# Minibinder variants against a Fis family transcriptional regulator

The target was a Fis family transcriptional regulator from Gammaproteobacteria.

Target sequence: MRKTDKKTENQLRVILTDVCNHALETYPGFQWLTHQVNYSSFPDSLRIVCVFDIRENLSHFLAEQGKPALDTLIHQKLNAAGIRLKKPASQIHYDTEESCALENNGQWAERLR

Starting binder: QEEEMSEEEFRERIRRAARQLRDLMHELIQSFEDDSSEAQELFNKAKELQRRLRRRVDDGELEEIVEELEELIEELQ

Here is the predicted structure of the unmutated complex.
């Protein structure tokens, strides 16, 4: 990992920890989030996956305009750090533990590939 | 042996544990590319600790969570 990539990774971890803390306090059913990145094509390669417990809670979150709100928060925090996403709505993904259990036998390694 | 902690110190310890736990879960996900069943098992344990930490915890529960978290971090070595 290049020195500048390590600095960017540390920035992402700080920012996304803050987002995760907010989401845990704000959205019923929110469980965790993670990111995936290929630094050779950053920031376009940045993917953020937000995970809820069950489909019902994710559906409720979406019905109450949670995605626009959380996408905007993430986008704003990244911009403040100089990380500009061209397509934040398509780079921020929402999933559930329930879907992983049903579709991938609970194997996040397979699902996040 | 109980130690008296200010409310601020207790909240800071909770925040620190939460940060360590998210970092651990992220590191474990990075290990999924190695197709490691150990990483998946440790990830499931880390998720359980995160669930416990989200509940309102007292000093004793926090100490238990921190001890288990430290054990998981050592196992990732």
């Amino acid at each position: 990992m290049r020195k500048t990539d390590k600095k960017t990774e540390n920035q992402l971890r700080v920012i996304l920890t803050d987002v995760c803390n907010h989401a845990l306090e704000t959205y019923p059913g929110f469980q965790w989030l993670t990111h995936q990145v290929n630094y050779s094509s950053f920031p376009d390669s940045l993917r953020i996956v937000c995970v809820f417990d069950i489909r019902e809670n994710l559906s409720h979150f979406l019905a109450e305009q949670g995605k626009p709100a959380l996408d905007t928060l993430i986008h704003q925090k990244l911009n403040a750090a100089g990380i500009r996403l061209k397509k934040p709505a398509s780079q921020i993904h929402y999933d559930t533990e329930e879907s992983c259990a049903l579709e991938n036998n609970g194997q996040w390694a397979e699902r996040l590939r | 042996q109980e130690e008296e902690m200010s409310e601020e110190e207790f909240r800071e310890r909770i925040r620190r544990a939460a940060r360590q736990l998210r970092d651990l879960m992220h590191e474990l996900i990075q290990s999924f590319e190695d197709d490691s069943s150990e990483a998946q098992e440790l990830f499931n344990k880390a998720k359980e600790l995160q669930r416990r930490l989200r509940r309102r915890v007292d000093d004793g529960e926090l100490e238990e969570i921190v001890e288990e978290l430290e054990e998981l971090i050592e196992e990732l070595q």

All structures and binding effects described here were computational predictions, not measurements.

## The target's tryptophans and the surface around Thr17

Once Phe43Asn was made in the binder's second helix, the predicted interaction with the target was greatly weakened. Phe43 had rested against target Trp32 and Trp108, and the variant gave no reliable bound structure. A small polar amide was probably a poor substitute for a ring between these aromatic side chains.

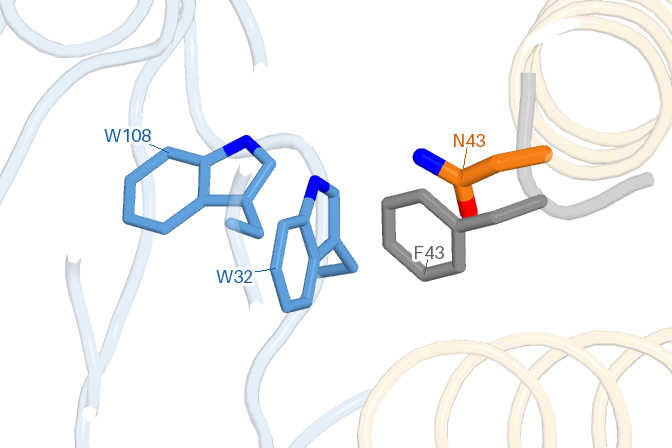
Phe43Asn beside target Trp32 and Trp108, with the old side chain gray, the new one orange and target residues blue. The close-ups each come from a single predicted structure, whose polar contacts are dashed; the text goes by what most predictions agree on, which may be fewer bonds.

Arg22Leu, in the binder's first helix, was equivalent to the parent sequence in predicted binding and was not kept. Leucine lay against target Thr17 and Cys20 just as arginine had, suggesting that this contact needed no positive charge.

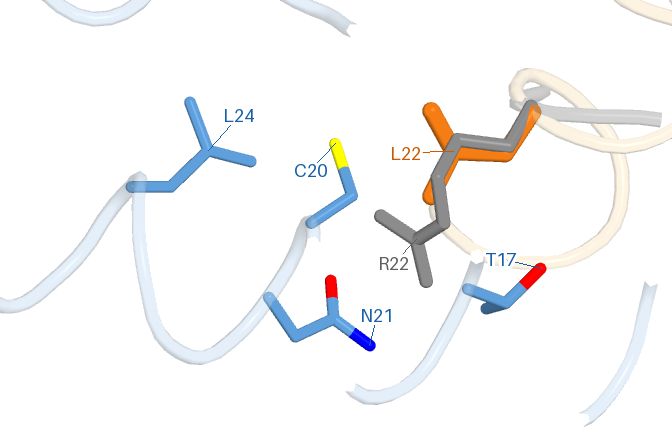
Arg22Leu with target Thr17, Cys20, Asn21 and Leu24.

For the His26Glu variant, modelled binding remained about the same, and the parent sequence stayed. This first-helix histidine had hydrogen-bonded to target Glu9 and Thr34. Glutamate kept the Thr34 bond and added bonding to target His35, but put its negative charge near Glu9. Binder Gln30 gained hydrogen bonds to target Glu9 and Arg13, so gains and repulsion may have cancelled.

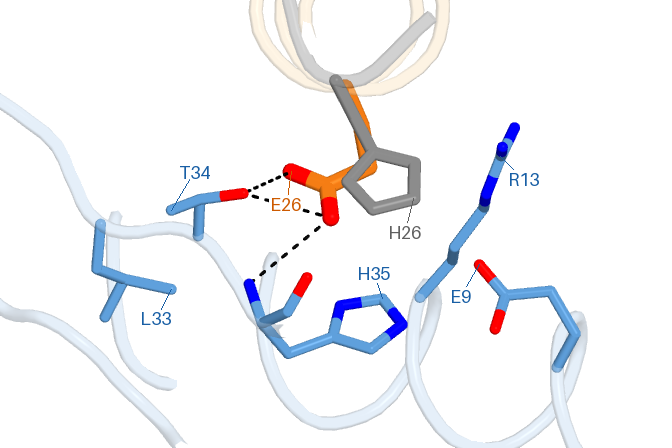
His26Glu with target Glu9, Arg13, Leu33, Thr34 and His35.

The Phe43Arg variant showed decreased predicted affinity and was dropped. As with asparagine, no bound arrangement could be modelled confidently. Arginine is large, so the result suggested that the target's tryptophans needed a nonpolar or aromatic partner as well as bulk.

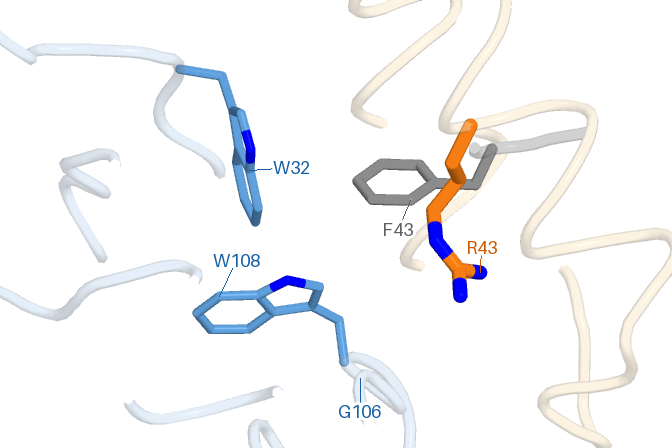
Phe43Arg with target Trp32, Gly106 and Trp108.

Met25Phe was predicted to make a poorer binder than the parent sequence and was discarded. Met25 had reached from the first helix to target Trp32, whereas the variant's placement was uncertain. A rigid ring may not have fitted where flexible methionine did.

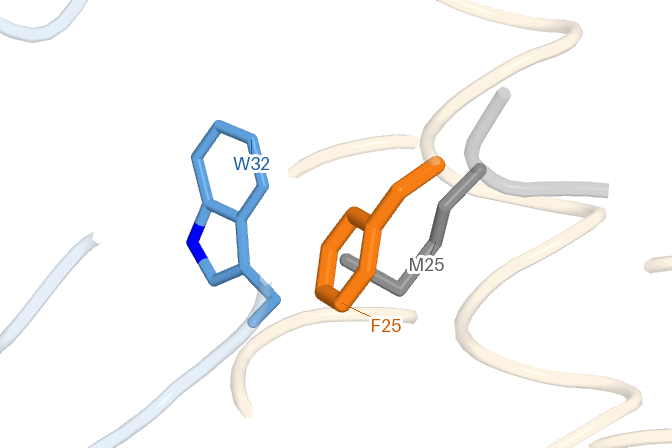
Met25Phe beside target Trp32.

## The target's strand and neighbouring helix

Gln50Val was predicted to preserve affinity and was not adopted. This second-helix glutamine had only grazed Gln31 and Trp32 on the target's strand, and valine still brushed Gln31. There was apparently little to lose at this stage.

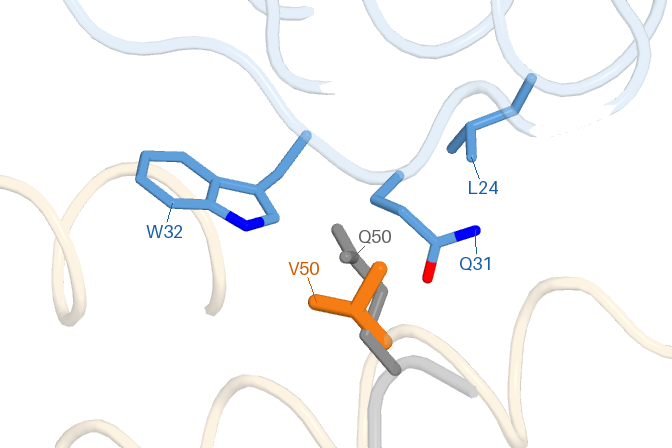
Gln50Val with target Leu24, Gln31 and Trp32.

With Arg22Thr in place, the modelled interaction was about as strong as before, so the parent sequence remained. Threonine kept the contacts with target Thr17 and Cys20 and hydrogen-bonded to target Asn21. Elsewhere, binder Asp23 bonded to target Thr17, while binder Ile29 lost touch with target Leu112. Position 22 again seemed tolerant.

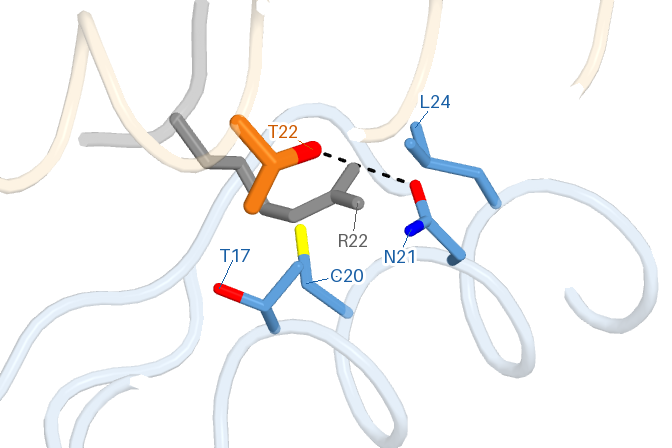
Arg22Thr with target Thr17, Cys20, Asn21 and Leu24.

Arg22Leu + Asp35Glu + Arg54Ile matched the parent sequence in computed binding and was set aside. Leu22 behaved as before, and binder loop position 35 made no lasting contact with either acid. In the second helix, Ile54 retained arginine's contact with target Leu24 but could not replace its hydrogen bond to the target's Phe30 backbone. That bond appeared dispensable in this combination.

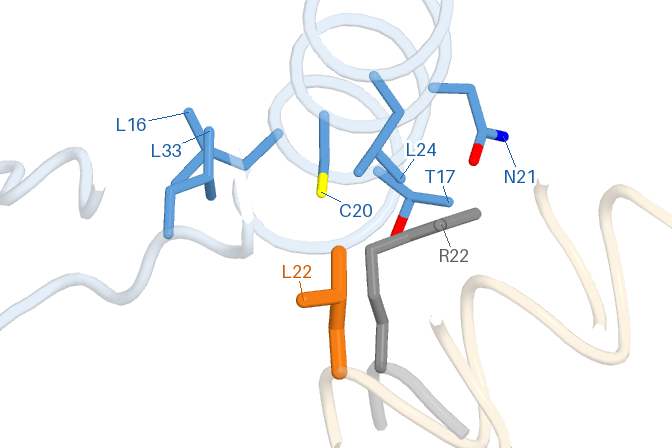
Arg22Leu with target Leu16, Thr17, Cys20, Asn21, Leu24 and Leu33.

For Arg15Gln + Arg22Gln + Asp23Met, all in the first helix, predicted binding improved greatly, and this variant became the parent sequence. Gln22 kept the contacts with target Thr17 and Cys20 and added a hydrogen bond to the target's Leu33 backbone. Asp23 had only skimmed target Arg13, whereas Met23 settled against target Val14 and Thr17. Gln15 lightly touched target Glu25, where Arg15 had had no stable partner, and binder Gln50 bonded to the target's Gln31 backbone. Backbone bonding and added nonpolar contact were plausible causes, but no swap was tested alone.

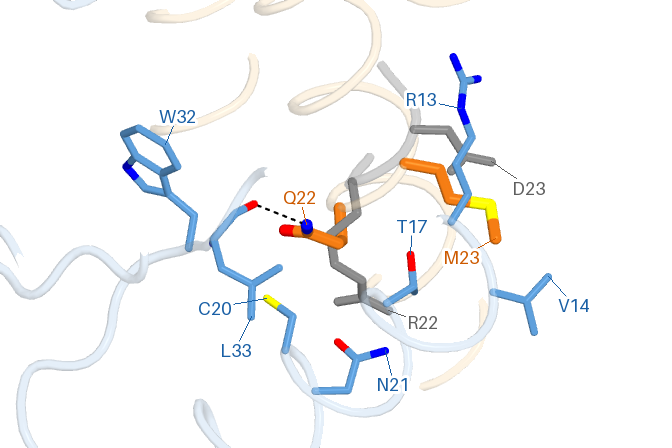
Arg22Gln and Asp23Met with target Arg13, Val14, Thr17, Cys20, Asn21, Trp32 and Leu33.

The Gln22Asn + Phe32Val + Arg51Tyr variant had much lower predicted affinity and was rejected. The shorter Asn22 still touched target Cys20 but lost Thr17 and the Leu33 backbone bond. Val32, in the binder's first helix, kept target Ala109 but lost the ring's contact with Trp108. Second-helix Tyr51 found no steady partner, where arginine had grazed target Gln31. Binder Met23 also came away from the target, and the blame could not be assigned to any single swap.

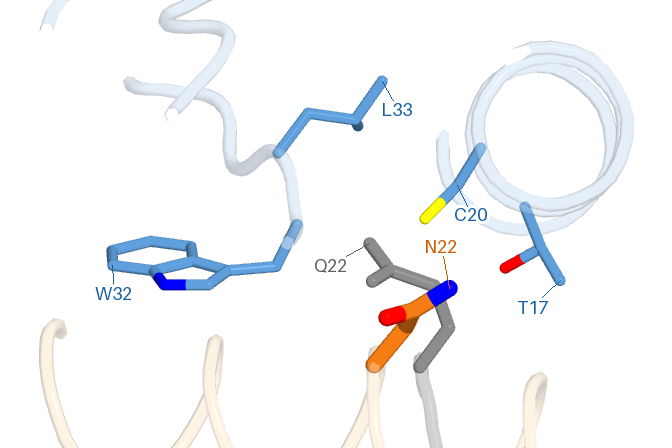
Gln22Asn with target Thr17, Cys20, Trp32 and Leu33.

Arg19His, in the first helix, was expected to bind less well than the parent sequence and was dropped. Both side chains touched target Thr17, but binder Met23 lost target Val14 and binder Gln50 lost its backbone bond. The shorter ring may have shifted how the binder sat, although its own contact did not explain the decline.

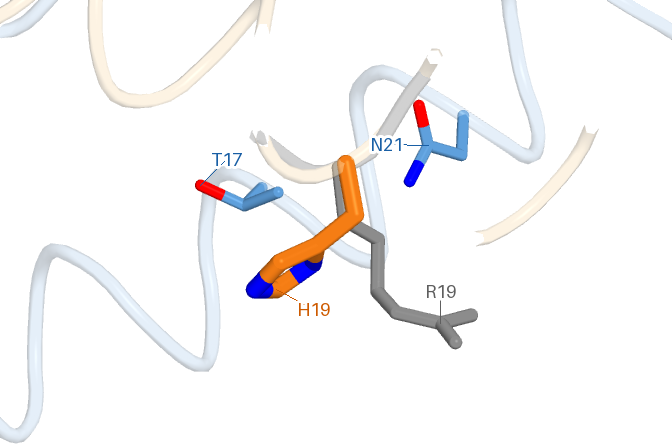
Arg19His with target Thr17 and Asn21.

Phe32Met + Asp35Glu + Arg54Lys was predicted to reduce affinity and was not kept. Met32 touched target Ala109 but not Trp108. Glu35 preserved the salt bridge that Asp35 by then made with target Arg113. Lys54 stayed against target Leu24 without bonding to the Phe30 backbone. Because the Ile54 variant had tolerated losing that bond, the missing ring at binder position 32 was the likelier cause, though it was not isolated.

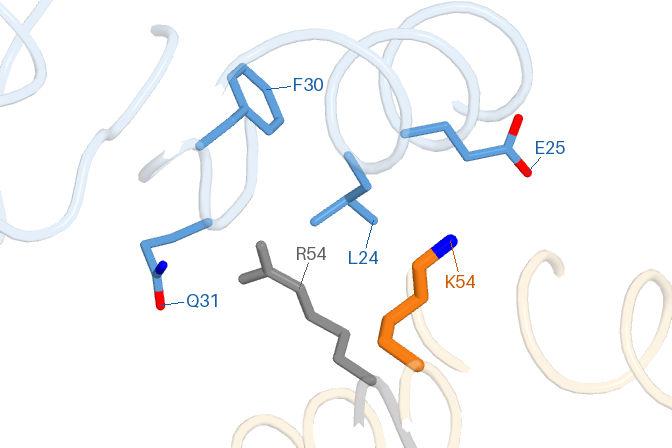
Arg54Lys with target Leu24, Glu25, Phe30 and Gln31.

## The polar patch and the edges of the interface

Once His26Gln was made, the predicted interaction was badly undermined, and histidine was retained. Glutamine hydrogen-bonded to target Thr34 and His35 but no longer to Glu9, and binder Gln50 lost its backbone bond. Glutamate had also given up the Glu9 bond without penalty in the earlier parent sequence, so the contacts did not fully explain this drop.

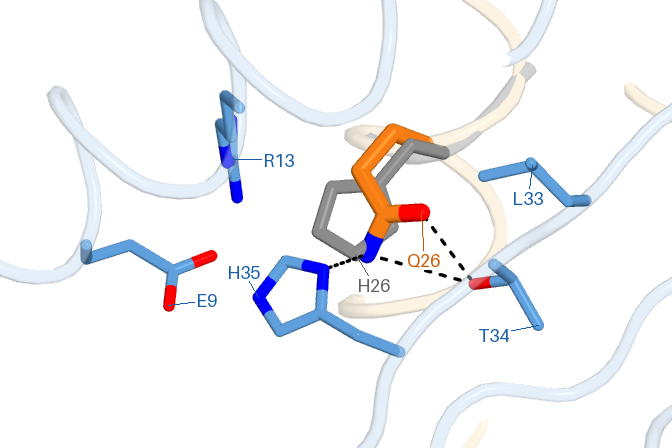
His26Gln with target Glu9, Arg13, Leu33, Thr34 and His35.

Ala18Gln gave stronger predicted binding and became the parent sequence. In the first helix, alanine had scarcely reached target Asn21, while the longer glutamine lay against target Leu24. Binder Arg19 also formed a salt bridge with target Asp18. The added reach and charge pairing probably both helped.

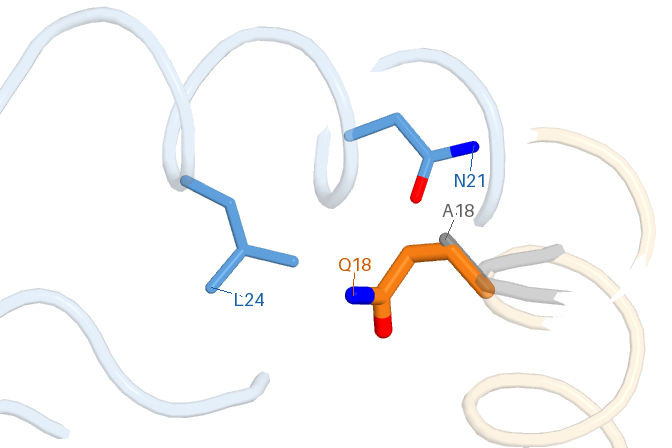
Ala18Gln with target Asn21 and Leu24.

For the Met23Tyr variant, modelled binding deteriorated, and methionine stayed. Tyrosine kept target Thr17 but exchanged Val14 for Arg13, while binder Gln30 lost its hydrogen bonds to target Glu9 and Arg13. The bulky ring may have disturbed this polar network.

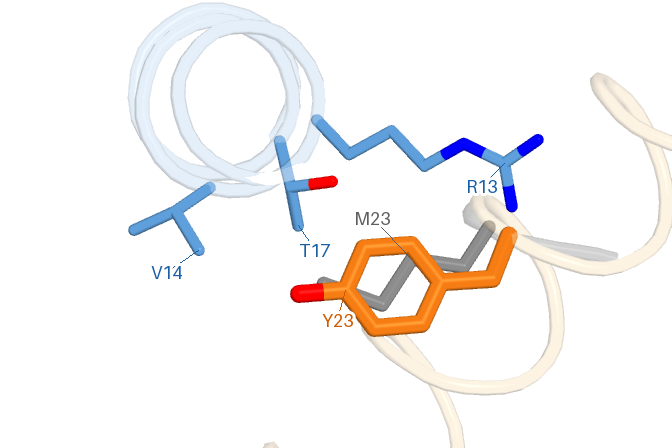
Met23Tyr with target Arg13, Val14 and Thr17.

The Lys47Met variant, in the second helix, showed increased predicted affinity and was carried forward. Lysine had formed a salt bridge with target Glu97, whereas methionine nestled against target Trp32, Trp108 and Glu97. Covering the tryptophans with a nonpolar chain apparently outweighed the lost charge pair. Binder Arg11 and Gln15 also gained polar links to target Glu25, though Met23 lost target Val14.

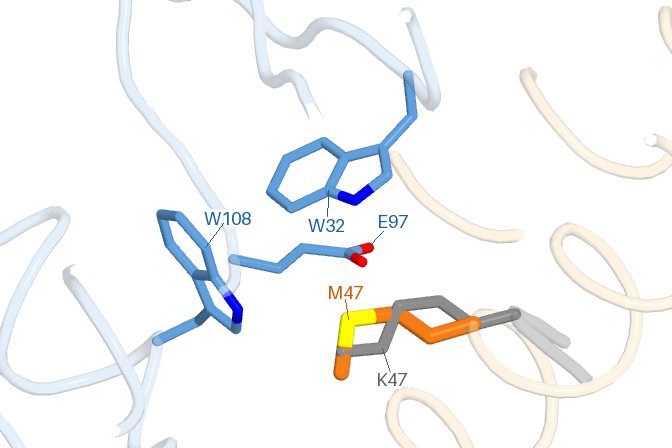
Lys47Met with target Trp32, Glu97 and Trp108.

## What the target wanted from a binder

The best design carried Arg15Gln + Ala18Gln + Arg22Gln + Asp23Met + Lys47Met. It had a confidently modelled interface and was predicted to bind far better than the starting binder.

Final binder: QEEEMSEEEFRERIQRAQRQLQMLMHELIQSFEDDSSEAQELFNKAMELQRRLRRRVDDGELEEIVEELEELIEELQ

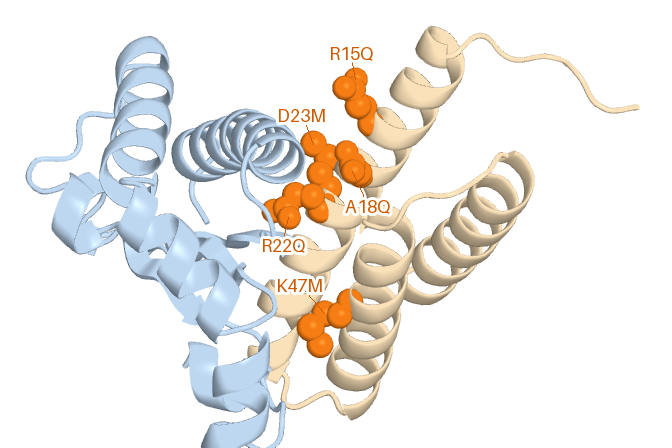
The final complex, with the target pale blue, the binder pale orange and the side chains that differ from the start as orange spheres.

The predictions favored nonpolar cover for target Trp32 and Trp108, supplied by binder Met25, Ile29, Phe32, Phe43 and Met47. Shape seemed to matter: flexible methionine suited positions 25 and 47, and phenylalanine suited 43 and, less certainly, 32.

Along the target's helix, they favored side chains with reach: binder Gln18 against target Leu24, and binder Arg19 toward target Thr17 and Asp18. Binder position 22 accepted varied chemistry, and Gln22 and Met23 were supported as part of a group with Gln15. Binder His26 and Gln30 supplied hydrogen bonds around target Glu9, Arg13 and Thr34.

The predictions argued against asparagine or arginine at binder position 43, the rings tried at 19, 23 and 25, and glutamine at 26.